Interviewer: The target is a GNAT family N-acetyltransferase from Rhizobium: MTTLEGSKVRLRRASAEDAEARFALGRDPEISRMFGVSQADVIPMTFEAAKQWAEGHANDPHAWIIEVSGRLIGEIKFHSIHANDRRASMAIGIYDRTELNKGAGTEAIRLLLAHAFEELGLHRIAVRVLAYNERAIRAYVKCGFKVEGRERESAFVDGNWHDDVMMALLATEFGG

The starting nanobody, numbered sequentially along its chain, is: EVQLVESGGGLVQAGGSLRLSCVASGIDIRNAILAWYRQPPGNERDWVATINRAVLKYADSVKGRFTVSRDNAKNTLYLQMNSLEPEDTATYYCWDFLTDIWGQGTLVTVSS

Folding the sequences together gives this model.
Amino acid sequence: MTTLEGSKVRLRRASAEDAEARFALGRDPEISRMFGVSQADVIPMTFEAAKQWAEGHANDPHAWIIEVSGRLIGEIKFHSIHANDRRASMAIGIYDRTELNKGAGTEAIRLLLAHAFEELGLHRIAVRVLAYNERAIRAYVKCGFKVEGRERESAFVDGNWHDDVMMALLATEFGG
Amino acid sequence: EVQLVESGGGLVQAGGSLRLSCVASGIDIRNAILAWYRQPPGNERDWVATINRAVLKYADSVKGRFTVSRDNAKNTLYLQMNSLEPEDTATYYCWDFLTDIWGQGTLVTVSS
């Protein structure tokens, strides 16, 4: 599988050897909340869980590891791929708290969008993001995504119902 | 089981042409997102061209010289390579996006 190189960020294939790096990052409750996991449901990262995570990602042909300076910091992937419609959904997770708000997420998104639109000939990329995840929403807006709507009260997190914001970007809007 | 088998590589003089073939089995190429990659000696694999239904994409280094196409009846992907340069020397692979299956590759050597 292809590696995607940016100025700060490298997107590479996962391998079983990523288990140690994933384990070392642990499960930060605030990061977990941005994925819709209530604080009470956050389970400490064990090495066995990290191993399963690494093996799962190594077997996912549409997932990449996000690297900065040789360090695993997160993942980005396509999912819900509809080849006949030339569309997919995208998901990103930054697990390294020290790399939040430093542009790594935005660069990773841009690298995968370029791959989707310039190399694979996809037409539409969609994302679904919790309404309180302002960091991710801003990163998607910087990348050119447009809001298409909200799924009202689609997530129950820390005792409250929250919306998901639906956003998409078209190939004709990318780069231009 | 998905298989991709490349053929058509060989030795050619600079300025010459070759057509590579990739015969697919286990998938229907009409709706597949299929690509050609190449690996120059001692280097990483580089993307060359993609066919995605009617959409064709090419790396800047091959635009105007290479054409990707398919024959749906033969379930075969083609890469027509014209105006070959020594820098085009590589093992050429076909690849299916959805399954992430690669062919075994076919060697193209362009002599000066």
């Amino acid at each position: 599988m292809t590696t995607l190189e940016g100025s700060k960020v490298r997107l590479r294939r996962a391998s079983a050897e990523d288990a140690e790096a994933r384990f070392a990052l642990g499960r930060d409750p605030e990061i977990s909340r941005m994925f819709g996991v209530s604080q009470a449901d956050v389970i400490p990262m064990t090495f066995e869980a990290a191993k399963q995570w690494a093996e799962g990602h190594a077997n996912d042909p549409h997932a990449w590891i996000i690297e900065v300076s040789g360090r695993l910091i997160g993942e980005i992937k396509f999912h819900s791929i509809h080849a006949n419609d030339r569309r997919a959904s995208m998901a990103i997770g930054i697990y390294d708290r020290t790399e939040l708000n430093k542009g790594a997420g935005t660069e990773a998104i841009r690298l995968l969008l370029a791959h989707a639109f310039e190399e694979l000939g996809l037409h539409r990329i969609a994302v679904r993001v919790l309404a309180y995840n302002e960091r991710a929403i801003r990163a998607y807006v910087k990348c050119g995504f447009k809001v298409e709507g909200r799924e009202r009260e689609s997530a129950f997190v820390d005792g409250n119902w929250h919306d998901d914001v639906m956003m998409a970007l078209l190939a004709t809007e990318f780069g231009g | 089981e998905v298989q991709l088998v490349e053929s058509g590589g060989g030795l050619v003089q600079a300025g010459g042409s070759l057509r590579l073939s990739c015969v697919a089995s286990g998938i229907d190429i009409r709706n597949a997102i299929l690509a050609w990659y190449r690996q120059p000696p001692g280097n990483e694999r580089d993307w060359v061209a993609t066919i995605n239904r009617a959409v064709l994409k090419y790396a800047d280094s091959v635009k105007g010289r290479f054409t990707v196409s398919r024959d749906n009846a033969k379930n075969t992907l083609y890469l027509q390579m014209n105006s070959l340069e020594p820098e085009d020397t590589a093992t050429y692979y076909c690849w299916d996006f959805l399954t992430d299956i690669w062919g075994q590759g076919t060697l193209v050597t362009v002599s000066s």

Designer: All structures and binding outcomes here are computational estimates, and none has been measured.

Interviewer: After W95L and F97W, how well does this nanobody bind?

Designer: Probably better than before, so this becomes the incumbent, the design to beat. In CDR3, Trp97 keeps phenylalanine's backbone hydrogen bond to target His62 and its place against His62, Phe78, Ile81 and Leu120. The larger ring may fill that mostly hydrophobic patch more fully. Leu95 gives up tryptophan's contacts with target Met1 and Leu120, and binder Leu98 leaves Ile81. Neither mutation can be credited alone.

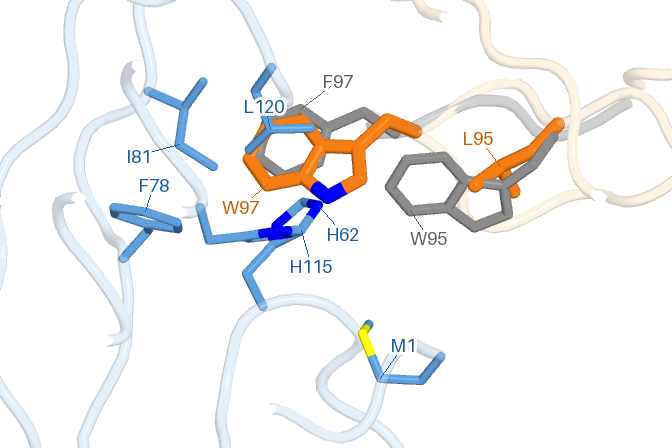
F97W and W95L near target Met1, His62, Phe78, Ile81 and Leu120, with old side chains gray, new ones orange and target residues blue. The close-ups each come from a single predicted structure, whose polar contacts are dashed; the description keeps to bonds found in a majority of the models.

Interviewer: Is K57R with D100P expected to enhance or reduce affinity?

Designer: It's expected to reduce it, so the incumbent stays. In CDR2, Arg57 preserves lysine's hydrogen bond to the target's Phe117 backbone but loses touch with Gly121. In CDR3, Pro100 still meets target Pro61 but cannot reproduce aspartate's salt bridge with Arg13. That lost charge pair may outweigh the new contacts made by binder Asn31 and Leu98.

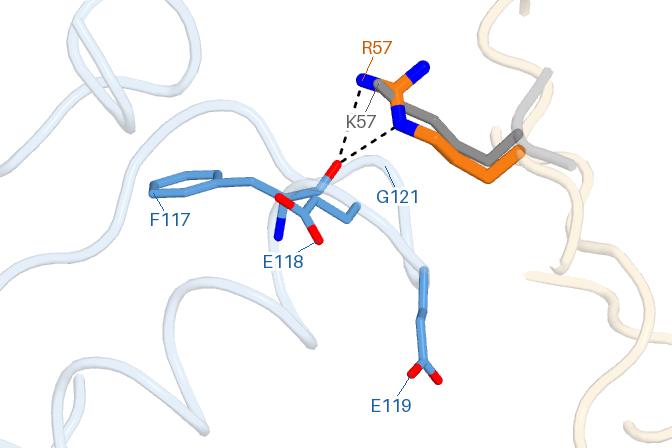
K57R beside target Phe117, Glu118, Glu119 and Gly121.

Interviewer: N52R plus V55R: good idea or bad idea for binding?

Designer: Bad idea; predicted binding drops sharply. In the incumbent's CDR2, Asn52 hydrogen-bonds to the target backbone at Leu120 and Gly121 and rests against Arg86, which Val55 only grazes. The variant has no reliable placement, so I can only infer that long, positive side chains crowd this spot or repel Arg86.

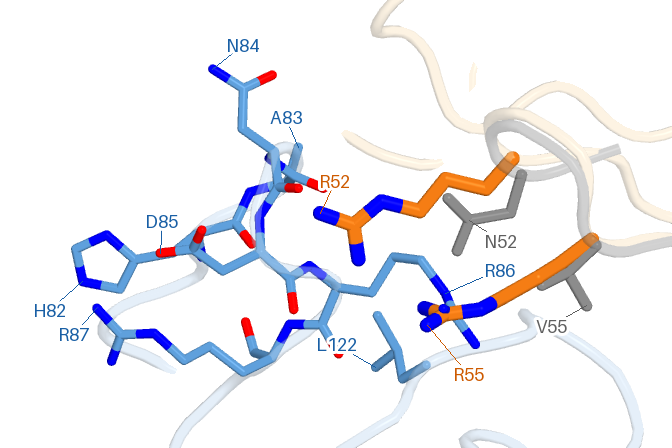
N52R and V55R, overlaid on the earlier design's pose, near target Asn84, Asp85, Arg86 and Arg87.

Interviewer: What is the expected outcome of I33T with R53Q?

Designer: Probably greatly diminished binding. Ile33 in CDR1 lightly brushes target Leu120 and Leu122, while Arg53 in CDR2 hydrogen-bonds to target Asn84 and lies against Arg86. Threonine is less hydrophobic than isoleucine, and glutamine lacks arginine's reach and charge. Either could matter, but the modelled complex is too uncertain to tell.

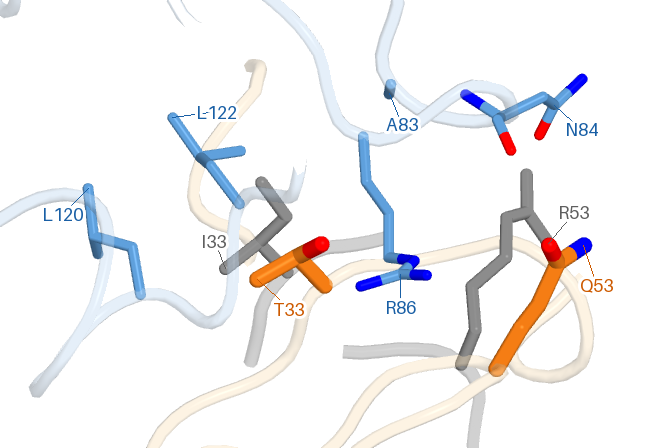
R53Q and I33T with target Asn84, Arg86, Leu120 and Leu122.

Interviewer: How should the variant with N31D and W97Y rank against the incumbent?

Designer: Far below it in predicted binding. Asn31 in CDR1 only skims target Ala83 and Asn84, and aspartate adds a charge there. Tyr97 would bring a smaller ring and a polar hydroxyl to the target's Phe78, Ile81 and Leu120. That may suit the patch poorly, though no trustworthy pose shows the new contacts.

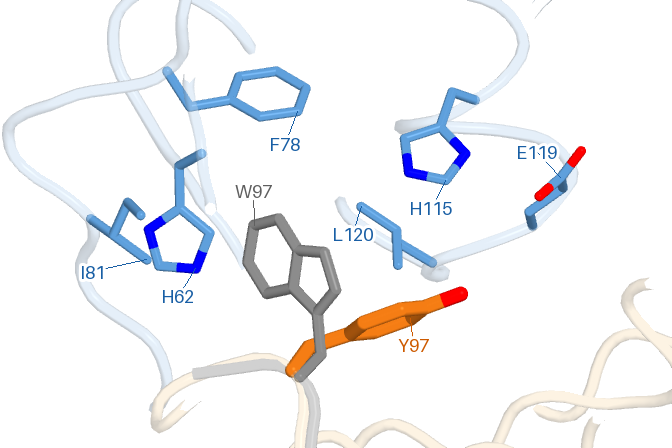
W97Y, overlaid on the earlier design's pose, among target His62, Phe78, Ile81 and Leu120.

Interviewer: Estimate whether R53S with W97F improves, impairs or maintains binding.

Designer: It likely impairs it. Ser53 loses arginine's hydrogen bond to target Asn84 and hardly reaches Arg86, which binder Asn52 also leaves. Phe97 keeps all of tryptophan's partners, with less ring surface to offer them. New contacts elsewhere, including a hydrogen bond from binder Asn31 to Asn84, apparently don't compensate.

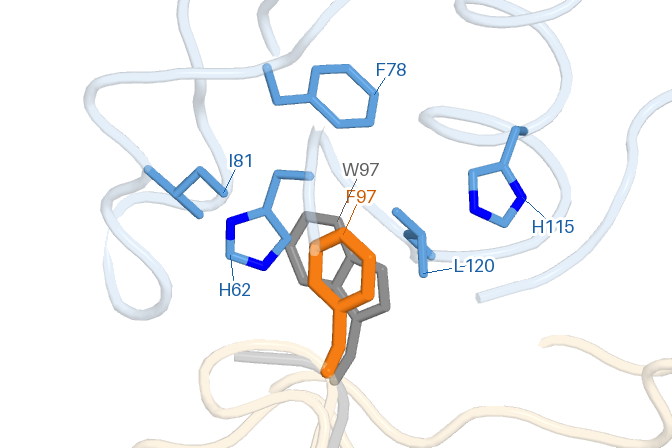
W97F among target His62, Phe78, Ile81 and Leu120.

Interviewer: After N52R and R53T, how well does the nanobody bind?

Designer: Probably far less well. This trial replaces both Asn52, which bonds to the target's Leu120 and Gly121 backbone, and Arg53, which bonds to its Asn84. Arginine may be too bulky for the first role and threonine too short for the second, but no dependable bound arrangement emerges to check that.

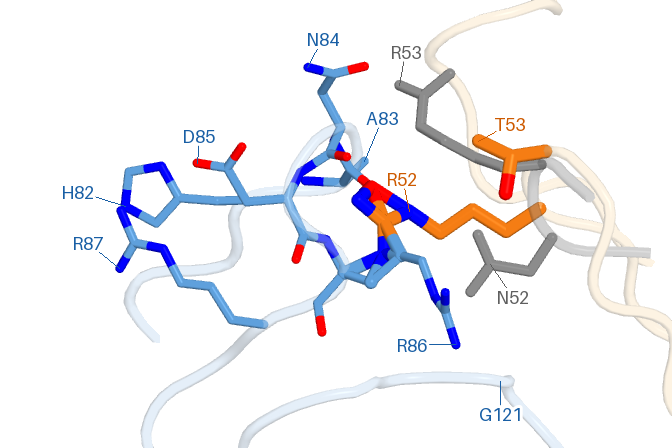
N52R and R53T near target Asn84, Arg86 and Gly121.

Interviewer: Are R30E and A32S together expected to enhance or reduce affinity?

Designer: They're expected to enhance it, and they join W95L and F97W in the new incumbent. Neither CDR1 position makes steady contact with the target before or after, so their contacts don't explain the gain. Reversing a charge and adding a hydroxyl might alter the loop's shape or its longer-range electrostatics.

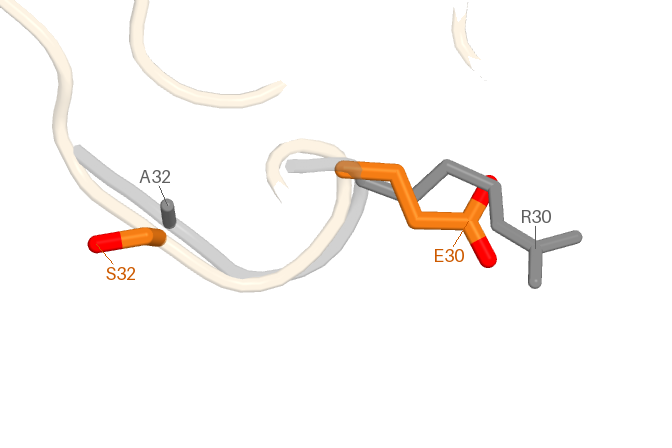
R30E and A32S, with no target residue near enough to be drawn.

Interviewer: R53T plus W97F: good idea or bad idea?

Designer: Bad idea; computed binding falls far below the new incumbent's. Thr53 still touches target Asn84 but loses the hydrogen bond and the Arg86 contact, while Phe97 no longer reaches target Ile81. Binder Asn52, Lys57 and Leu98 also shed contacts. Despite gains at binder Ile33 and Trp102, both CDR2 and CDR3 seem to fit more loosely.

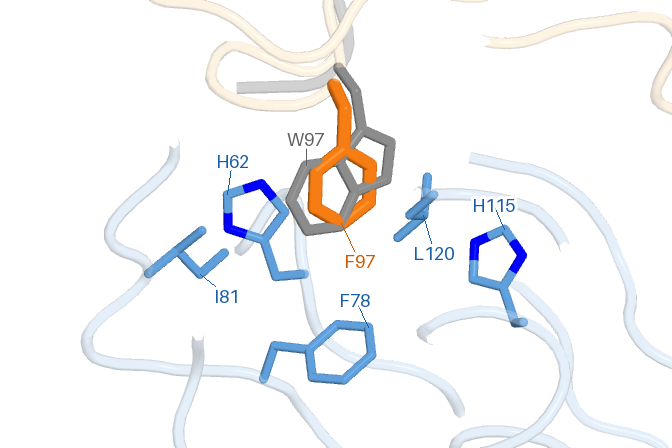
W97F with target His62, Phe78, Ile81, His115 and Leu120.

Interviewer: What binding outcome is expected from N52L with L98N?

Designer: Probably diminished binding. Leu52 nestles against target Ala83, Arg86, Gly121 and Leu122, but its hydrocarbon side chain cannot make asparagine's hydrogen bonds to the backbone. Asn98 only brushes target Ala83, where leucine sits snugly, and binder Arg53 leaves Arg86. Broader contact at 52 may be a poor trade for hydrogen bonds, though L98N could share the blame.

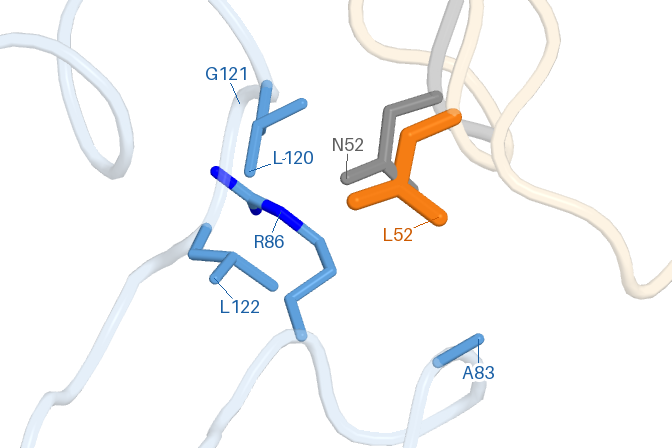
N52L beside target Ala83, Arg86, Leu120, Gly121 and Leu122.

Interviewer: Where should the variant with T50E and N52S rank against the incumbent?

Designer: Far below it, by prediction. Thr50 in CDR2 hydrogen-bonds to the backbone of target Glu119 and lies against that residue and Leu120. Glutamate would bring a negative charge close to Glu119, and Ser52 may fall short of the backbone that asparagine reaches. Both are inferences, since the variant's position on the target is unresolved.

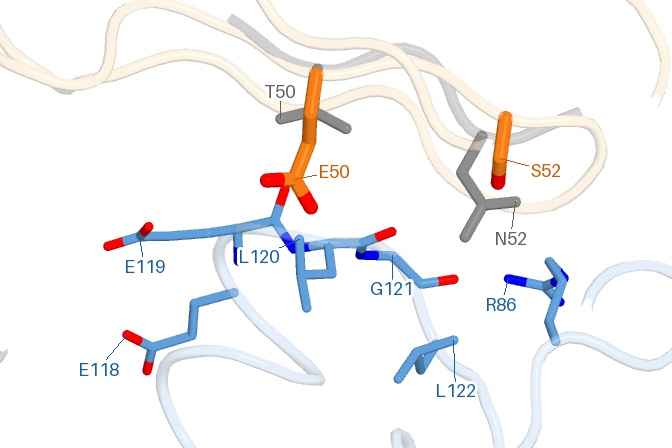
N52S and T50E, overlaid on the earlier design's pose, near target Arg86, Glu119, Leu120 and Gly121.

Interviewer: Would you estimate that R53S with D100E improves, impairs or maintains binding?

Designer: It likely impairs it. Ser53 touches target Arg86 but lets go of Asn84. Glu100 keeps the salt bridge with target Arg13 and the Pro61 contact, yet loses aspartate's hydrogen bond to the Met1 backbone. Binder Tyr37 gains a hydrogen bond to target Thr2, seemingly too little to offset those losses.

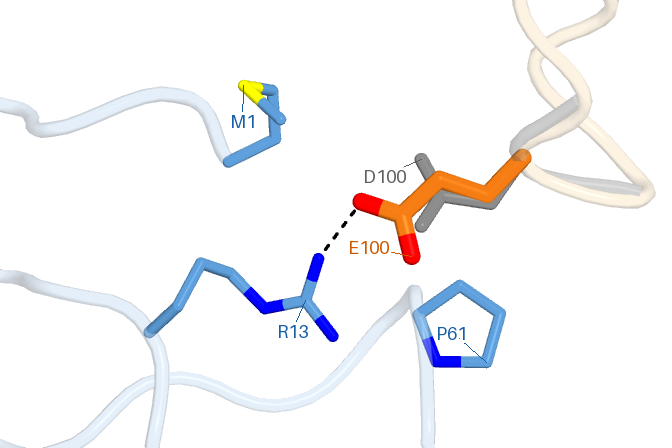
D100E beside target Met1, Arg13 and Pro61.

Interviewer: After R53N and W97F, how well does it bind?

Designer: Probably much less well. Asn53 hydrogen-bonds to the backbone of target Asn84, but lacks arginine's broader contact with Asn84 and Arg86. Phe97 again loses target Ile81, although binder Leu98 picks it up. A hydrogen bond alone may not replace a long side chain at 53, but the smaller ring at 97 could also explain the drop.

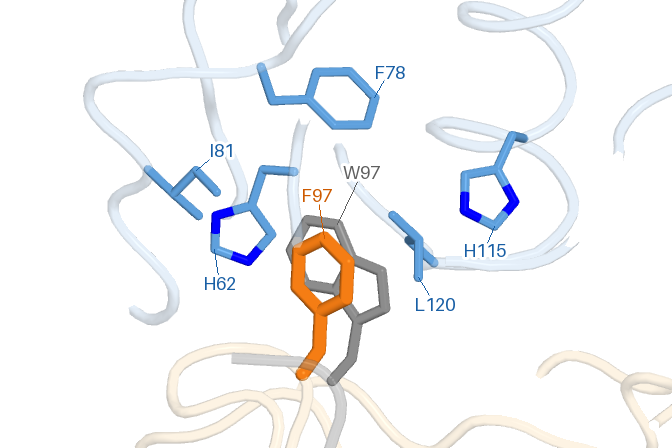
W97F near target His62, Phe78, Ile81 and Leu120.

Interviewer: Is L56T with W97F expected to be affinity-enhancing or affinity-reducing?

Designer: It's expected to be strongly reducing. Position 56 in CDR2 has no lasting target contact as either residue. Phe97 keeps the backbone hydrogen bond to target His62 but loses Ile81, and binder Leu98 comes away from target Ala83. That points toward ring size, although an indirect effect of L56T remains possible.

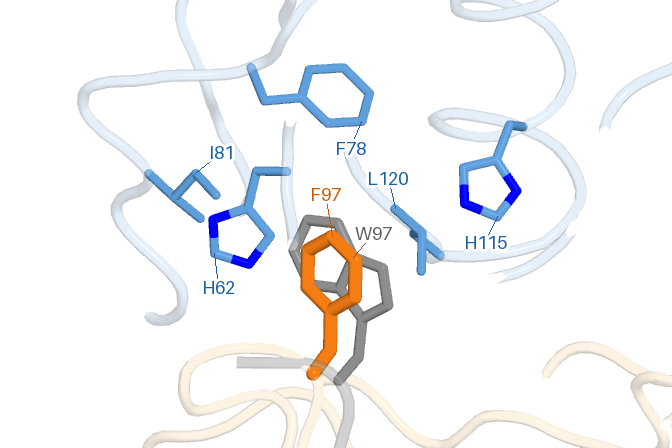
W97F alongside target His62, Phe78, Ile81, His115 and Leu120.

Interviewer: L98K plus D100E: good or bad for binding?

Designer: Bad; predicted binding drops steeply. Lys98 trades leucine's contact with target Ala83 for contact with Ile81 and a backbone hydrogen bond to His62. Glu100 keeps aspartate's links to target Met1, Arg13 and Pro61. However, binder Trp97 loses its hydrogen bond to His62, and Arg53 its bond to target Asn84, suggesting that the pair unsettles the wider interface.

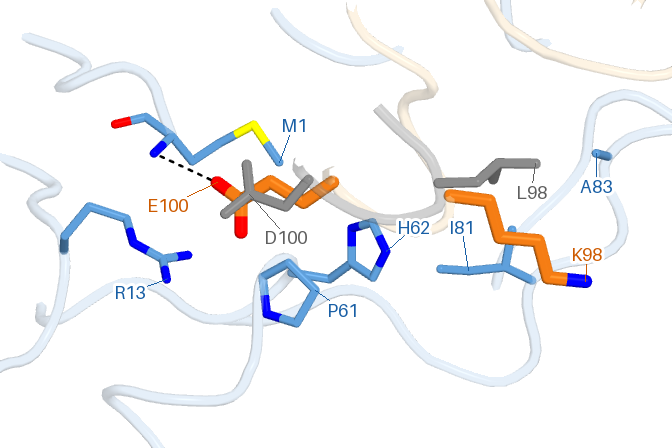
D100E and L98K with target Met1, Arg13, Pro61, His62, Ile81 and Ala83.

Interviewer: What is the expected outcome of V55I with L98K?

Designer: Probably much weaker binding, with no convincing placement on the target. Val55 sits at the fringe of target Arg86 and Gly121, and isoleucine adds only a little bulk. Lysine puts a charge where Leu98 makes nonpolar contact with target Ala83. L98K seems the likelier cause, given the previous trial, but neither trial isolates it.

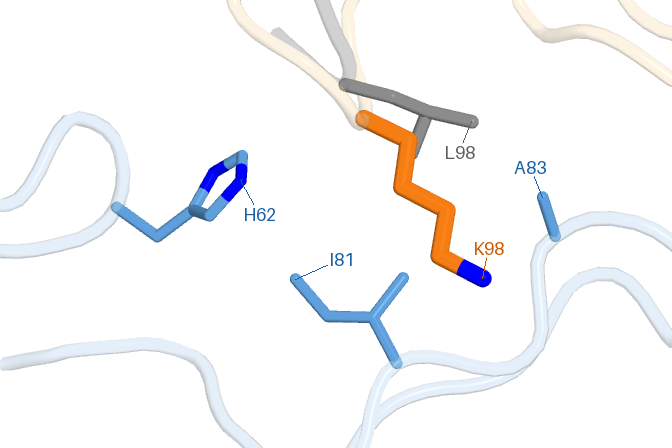
L98K near target His62, Ile81 and Ala83.

Interviewer: How should the variant with N52Y and D100S rank against the incumbent?

Designer: Far below it in predicted binding. Tyrosine puts a large ring where Asn52 bonds to the target backbone, and serine removes the charge that Asp100 pairs with target Arg13. The new contacts can't be assigned reliably, but disrupting both sites is a plausible explanation.

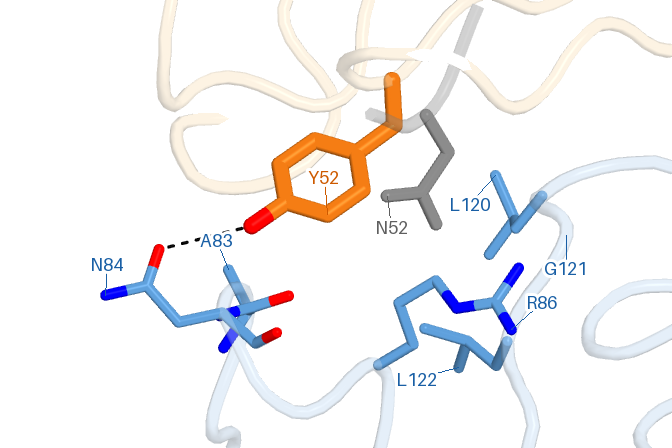
N52Y among target Asn84, Arg86, Leu120, Gly121 and Leu122.

Interviewer: Which design comes out best overall?

Designer: The incumbent carrying R30E, A32S, W95L and F97W. It is predicted to bind far better than the starting nanobody, with moderate confidence in its modelled interface. Its sequence is: EVQLVESGGGLVQAGGSLRLSCVASGIDIENSILAWYRQPPGNERDWVATINRAVLKYADSVKGRFTVSRDNAKNTLYLQMNSLEPEDTATYYCLDWLTDIWGQGTLVTVSS

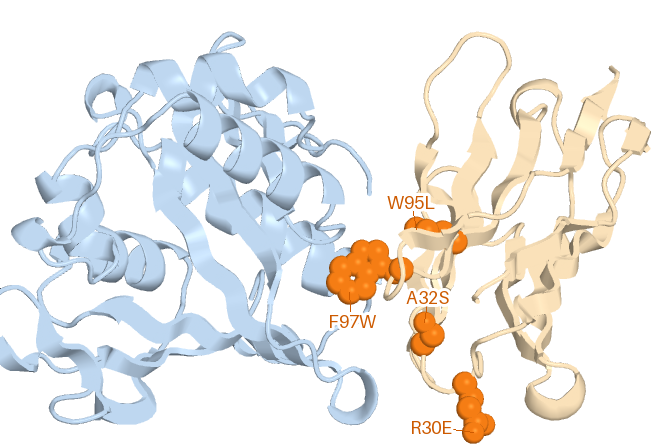
The whole final complex, with the target pale blue, the binder pale orange and the side chains of R30E, A32S, W95L and F97W as orange spheres.

Interviewer: What does this target want from a binder?

Designer: In CDR3, the predictions favor a large aromatic, tryptophan, at 97 against the target's His62, Phe78, Ile81 and Leu120. They also favor nonpolar Leu98 beside target Ala83, and acidic Asp100 paired with target Arg13.

In CDR2, they favor hydrogen bonds to the target backbone between Phe117 and Gly121, supplied by small Thr50, compact Asn52 and long Lys57, with Arg53 reaching target Asn84 and Arg86. Framework Tyr37 and Trp47 add aromatic contact with target Thr2 and Glu119, respectively.

They disfavor variants with bulk or no hydrogen-bonding group at 52, shorter side chains at 53, smaller rings at 97, a charge at 50 or 98, or no acid at 100. Because the mutations come in pairs, each of these preferences is an inference. Positions without steady contact, such as 30 and 32, appear to offer room for improvement while the main interactions stay intact.